# Designing a minibinder against a Flavobacteriales N-acetyltransferase domain protein

The target is an N-acetyltransferase domain-containing protein from Flavobacteriales. The site is mostly β-sheet, flanked by loops and short helical stretches. Everything said here about binding comes from computed structures and computed outcomes, not from measurement.

Target sequence: MKFENNRSGNGGVLTLNNEVKEVGRLTYTIFPEDQKLIISFVLVHPEFEGRGMGKYLVEEAIKFARENNWNVYPHCSYARAVMMRMNDVEDIFLRN

Starting binder, 83 residues: QVEREVFEIKKKKFTKLEESGLAPFLKGIDFSKVARVEIERYKRGNDIEYEVKLETIDGNVYYFEINEEEYKIFKKFVEENSQ

The binder's fourth strand makes backbone hydrogen bonds to the target's Ser8, Gly11, Thr29, Ser40 and His75. Its second and third strands lie against target Phe41, and the region around its first helix meets Phe31 and Ile38. Each round is compared with the baseline, the best design so far.

## The first helix and nearby loop

Round 1 is G28K, which outperforms the starting design in silico. Gly28, in the binder's first helix, only grazes target Phe31. Lys28 lays its hydrocarbon stem against that ring and forms a salt bridge with target Asp34, a pairing that probably explains the gain. Binder Phe25 also reaches Phe31, though a few other packing contacts lapse. Lys28 joins the baseline.

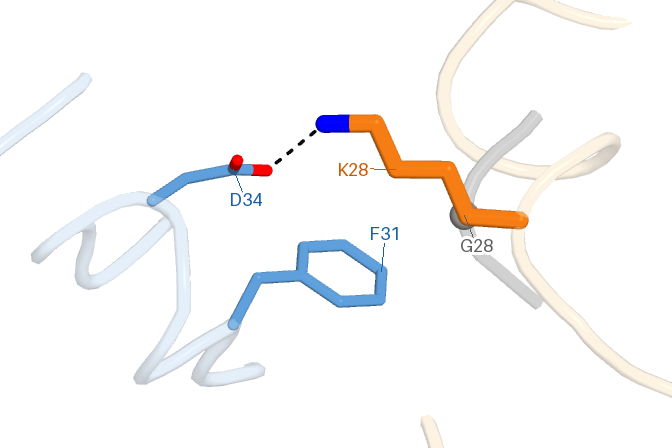
G28K beside target Phe31 and Asp34, with the old side chain gray, the new one orange and target residues blue. Here and below, any dashes link polar atoms that lie close in one sampled model; some don't hold up in repeat predictions, and the text doesn't count them.

Round 2, V2E + A23P, outperforms that baseline in silico, and both replacements are kept. Binder position 2 has no lasting target contact either way. Loop residue Ala23 has none either, but Pro23 rests against target His75, and binder Ile29 regains contact with Phe31. Proline may both stiffen the loop and add surface, although its share of the gain is not isolated.

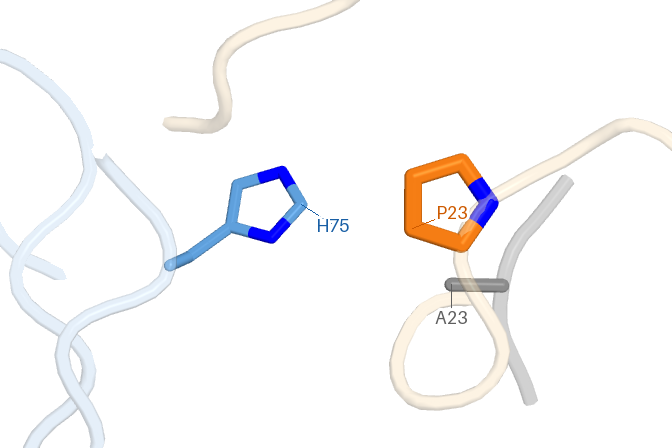
A23P and target His75.

## The sheet face and its surroundings

In round 3, E51Y + V61F + E65R underperforms badly in silico, with no reliable binding arrangement predicted. In the baseline, binder Glu51 hydrogen-bonds to target Thr27, Val61 pairs its backbone with Ser8 and Gly11, and Glu65 lies on Phe41. Three larger side chains may crowd this close-fitting surface, but none can be blamed individually.

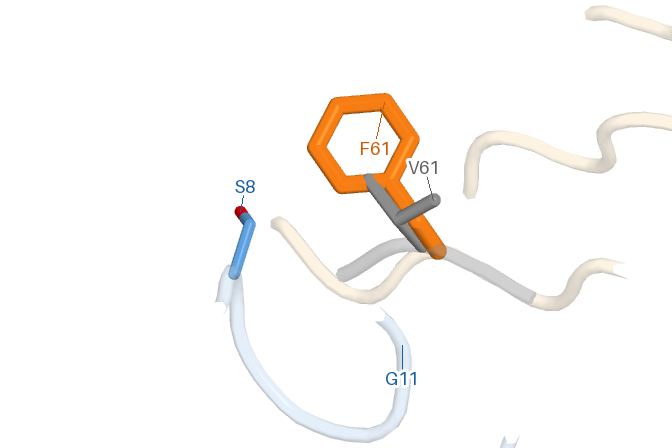
V61F with target Ser8 and Gly11.

Round 4 tries P23A + K28L + Y42V and also underperforms by a wide margin in silico. The model cannot place the binder with confidence. The replacements remove the proline on target His75, the charge that pairs with Asp34, and the second-strand aromatic ring on Phe41. Ala23 was compatible with docking earlier, so the other two are likelier suspects.

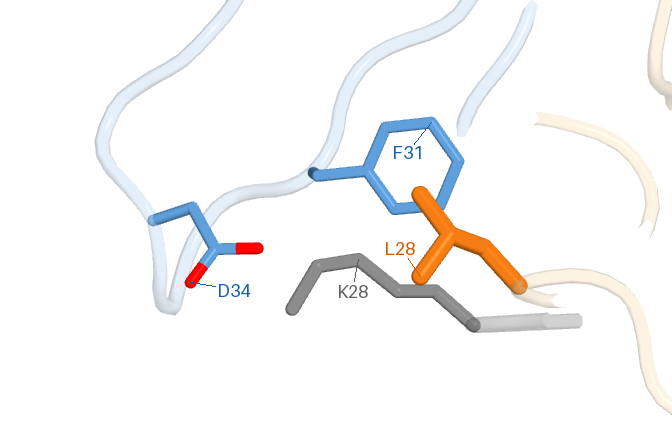
K28L with target Phe31 and Asp34.

I29T + Y42L, in round 5, heavily underperforms in silico. Binder Ile29 packs against target Phe31, whereas the smaller, more polar threonine hardly reaches it. Leu42 still touches Phe41, but Lys28 slips off Phe31 and binder Asn60 loses a hydrogen bond to target Asn10. Either replacement could be responsible.

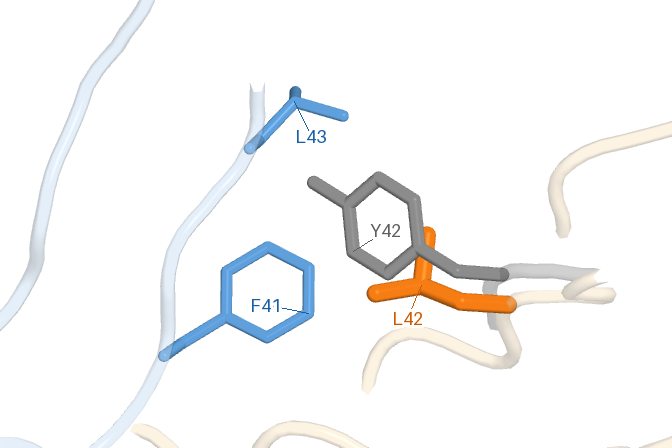
Y42L near target Phe41 and Leu43.

Round 6 makes L17S, and the design underperforms in silico. Neither residue at this binder loop position holds a contact with the target, yet binder Phe25 loses its packing on Phe31. Leu17 may help position the first helix from within the binder.

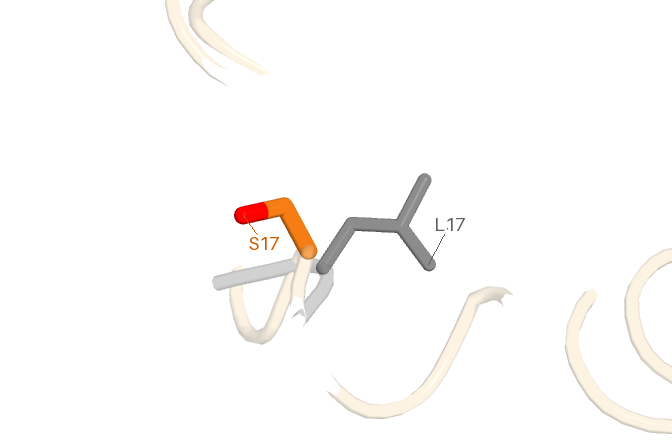
L17S, with no target residue near enough to draw.

## The fourth strand and its neighbours

Y63F, in round 7, ties with the baseline in silico and is not kept. Like the tyrosine, binder Phe63 covers target Gly11, Gly12, Val13 and Thr27 and keeps the backbone bonds to Thr29 and Ser40. The hydroxyl appears dispensable. Glycines leave an exposed stretch of backbone on which a flat ring can lie.

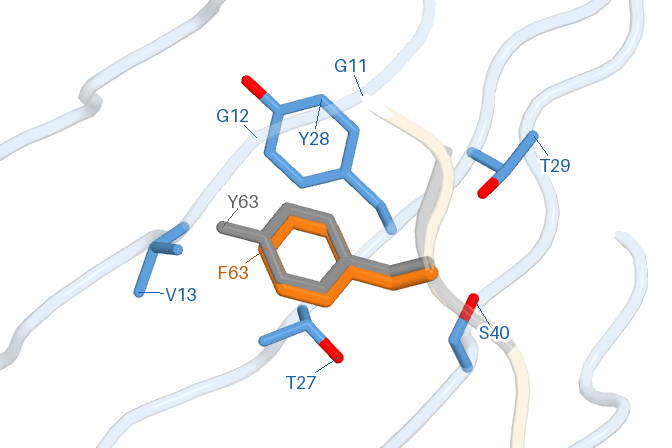
Y63F among target Gly11, Gly12, Val13, Thr27, Thr29 and Ser40.

Round 8 combines E2G + Y63I + E65K and underperforms severely in silico, yielding no trustworthy docked model. Binder Glu2 had no target contact to lose. Branched isoleucine may cover the glycine patch less well than a ring, and Lys65 reverses the charge beside target Phe41. These effects cannot be separated.

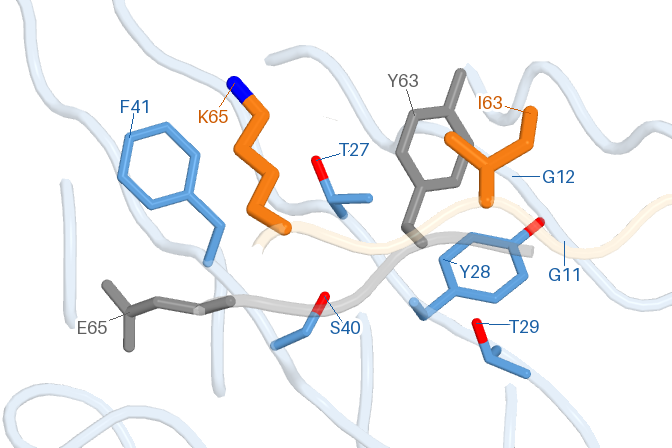
Y63I + E65K with target Gly11, Gly12, Thr27, Ser40 and Phe41.

Round 9 makes Y42L alone, which greatly underperforms in silico. Leucine still packs against target Phe41, and binder Lys28 gains packing on Asp34, while Asn60 again loses a hydrogen bond to Asn10. This replacement could account for round 5 without I29T. The contacts hardly explain so large a drop, but tyrosine's broad ring or its hydroxyl may offer something leucine cannot.

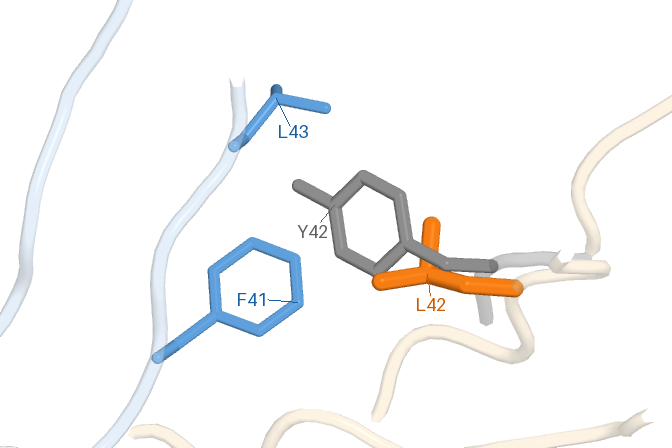
Y42L with target Phe41 and Leu43.

With Y42L + Y62W + E65D, round 10 underperforms in silico, though less than Y42L alone. Leu42 stays on target Phe41, which binder Glu49 now also touches. Trp62 keeps tyrosine's packing on Asn10, Thr29 and Phe31 but not its hydrogen bond to Asn10. The shorter Asp65 leaves Phe41 for Ser40 and His75, hydrogen-bonding to the latter, while Tyr63 loses its backbone bond to Ser40. The two added replacements seem to offset part of leucine's cost.

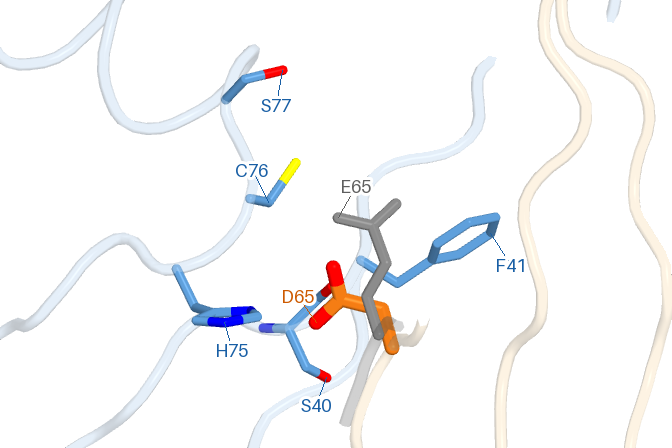
E65D with target Ser40, Phe41 and His75.

Round 11, E65M, comes out level with the baseline in silico and is set aside. Methionine preserves both the packing on target Phe41 and the backbone bond to His75, although binder Pro23, Asn60 and Tyr63 each shed a contact. Position 65 does not seem to need a negative charge.

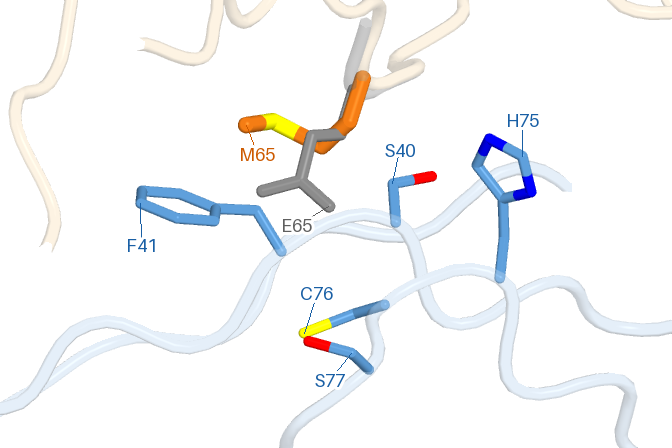
E65M beside target Ser40, Phe41 and His75.

In round 12, E2D + E51R underperforms in silico. Binder position 2 stays clear of the target. Third-strand Arg51 still touches Phe41 but loses glutamate's hydrogen bond to Thr27, while Tyr63 loses its bond to Ser40 and Glu65 leaves Phe41. The long, positive side chain is the likelier cause, perhaps because it cannot accept a hydrogen bond from the threonine.

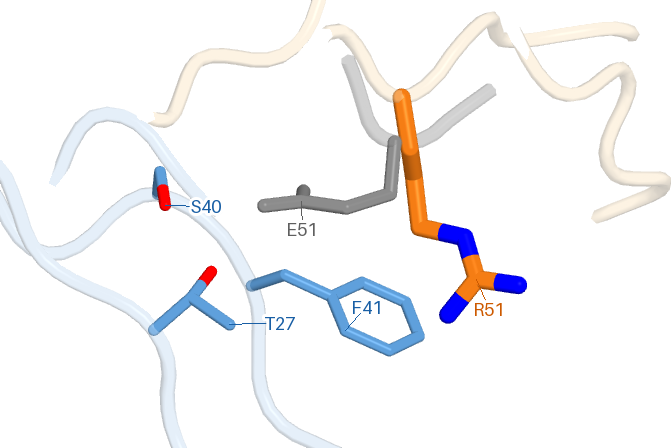
E51R with target Thr27, Ser40 and Phe41.

Y62F, in round 13, matches the baseline in silico, and tyrosine stays. Binder Phe62 gives up the hydrogen bond to target Asn10 and the contact with Thr29, but still packs against Asn10 and Phe31. The ring appears to do most of the work.

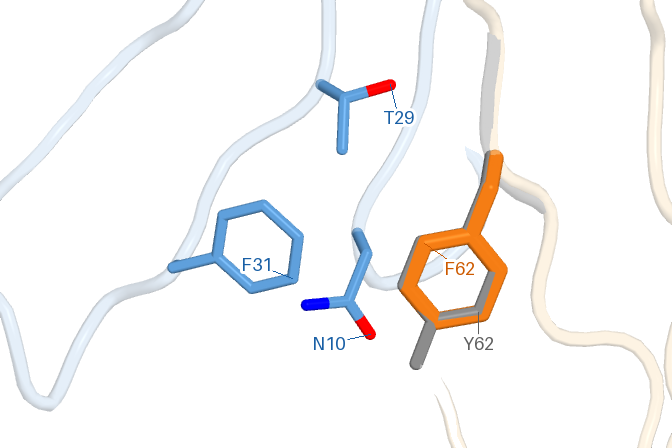
Y62F with target Asn10, Thr29 and Phe31.

Round 14 tries Y62H, which underperforms drastically in silico and leaves the binder's placement uncertain. Histidine is aromatic too, but smaller and more polar than tyrosine or phenylalanine. The surface formed by target Asn10, Thr29 and Phe31 probably needs a larger, more hydrophobic ring.

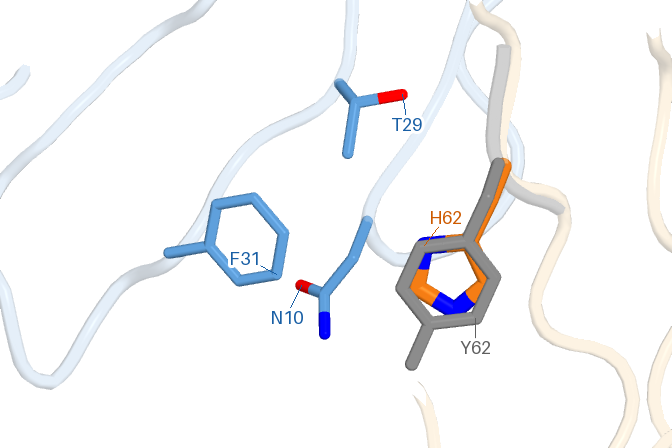
Y62H with target Asn10, Thr29 and Phe31.

E51Q + E65A, in round 15, performs on a par with the baseline in silico and is not adopted. Gln51 retains the bond to target Thr27 and the packing on Phe41, suggesting that hydrogen bonding matters more than charge here. Ala65 keeps its backbone bond to His75 but no longer reaches Phe41, which binder Glu49 now touches.

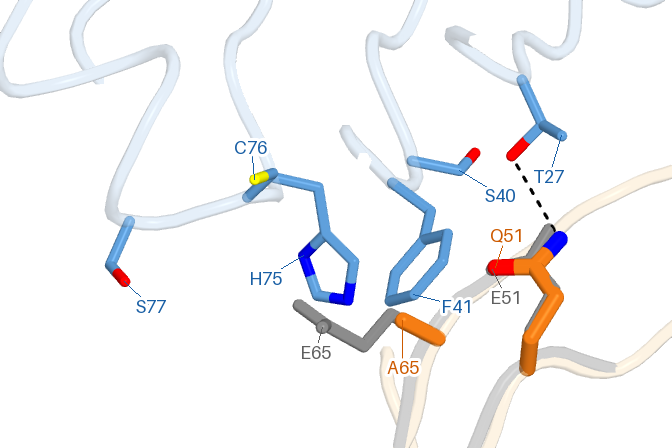
E51Q + E65A with target Thr27, Phe41 and His75.

Round 16 brings Y63F + E65V + E70Q, which outperforms the baseline in silico and is carried forward. Phe63 trades target Gly11 for Tyr28 while keeping its other contacts. Val65 maintains the Phe41 packing and His75 backbone bond, and binder Asn60 loses a bond to Asn10. Position 70, in the binder's second helix, stays off the target. Since Y63F alone was neutral, valine's preference for β-strands is a plausible contributor, but Gln70 or the combination could also matter.

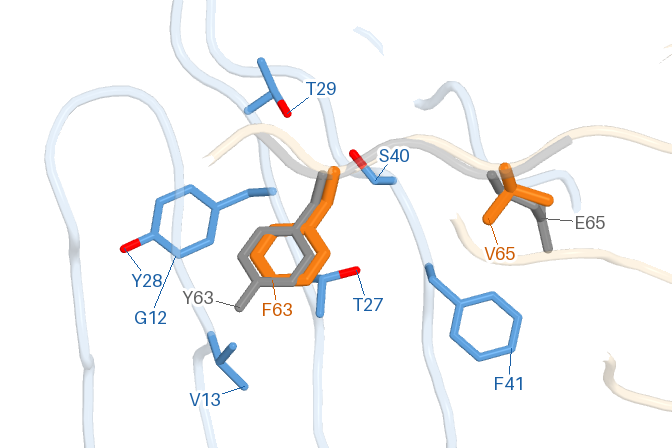
Y63F + E65V with target Gly12, Val13, Thr27, Tyr28 and Phe41.

Round 17, K13S + K27P + V65E, underperforms the new baseline in silico. Binder positions 13 and 27 make no lasting target contact before or after. Glu65 makes the same contacts as valine, Asn60 recovers its bond to Asn10, and Phe63 returns to Gly11, so the contacts do not explain the decline. Proline may strain the first helix, or the loss of valine may weaken the strand.

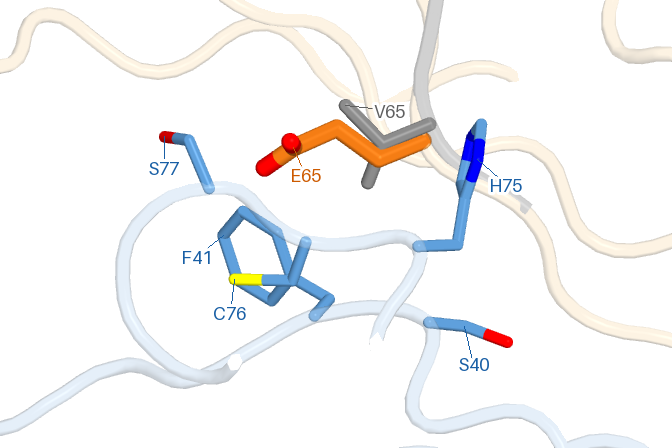
V65E with target Ser40, Phe41 and His75.

## What this target wants from a binder

The best design comes from round 16 and carries V2E + A23P + G28K + Y63F + E65V + E70Q. It far outperforms the start in silico, with a confidently predicted interface.

Final binder: QEEREVFEIKKKKFTKLEESGLPPFLKKIDFSKVARVEIERYKRGNDIEYEVKLETIDGNVYFFVINEEQYKIFKKFVEENSQ

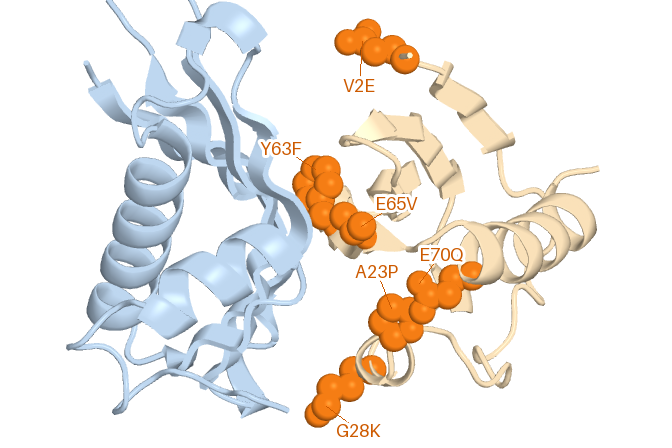
The final complex, with the target pale blue, the binder pale orange and side chains that differ from the start as orange spheres.

The predictions favor a fourth strand, binder positions 59 to 65, anchored by backbone hydrogen bonds. Along it they favor tyrosine or phenylalanine at 62 by target Asn10, and at 63 over Gly12 and Val13. Position 65 is more tolerant, with valine in the best design.

Around target Phe41, they favor binder Tyr42, which in the final model also hydrogen-bonds to Arg25, and glutamate or glutamine at 51 to reach Thr27. On the helix side, they favor binder Lys28 between target Phe31 and Asp34, with hydrophobic Phe25 and Ile29 alongside, Pro23 on His75, and Leu17 retained despite lying off the interface.

The clearest replacements to avoid are Y42L, Y62H and L17S, each unfavorable in silico on its own. Positive charges at 51 or 65, extra bulk at 51 or 61, isoleucine at 63 and proline at 27 also deserve caution, although they appear only in combinations.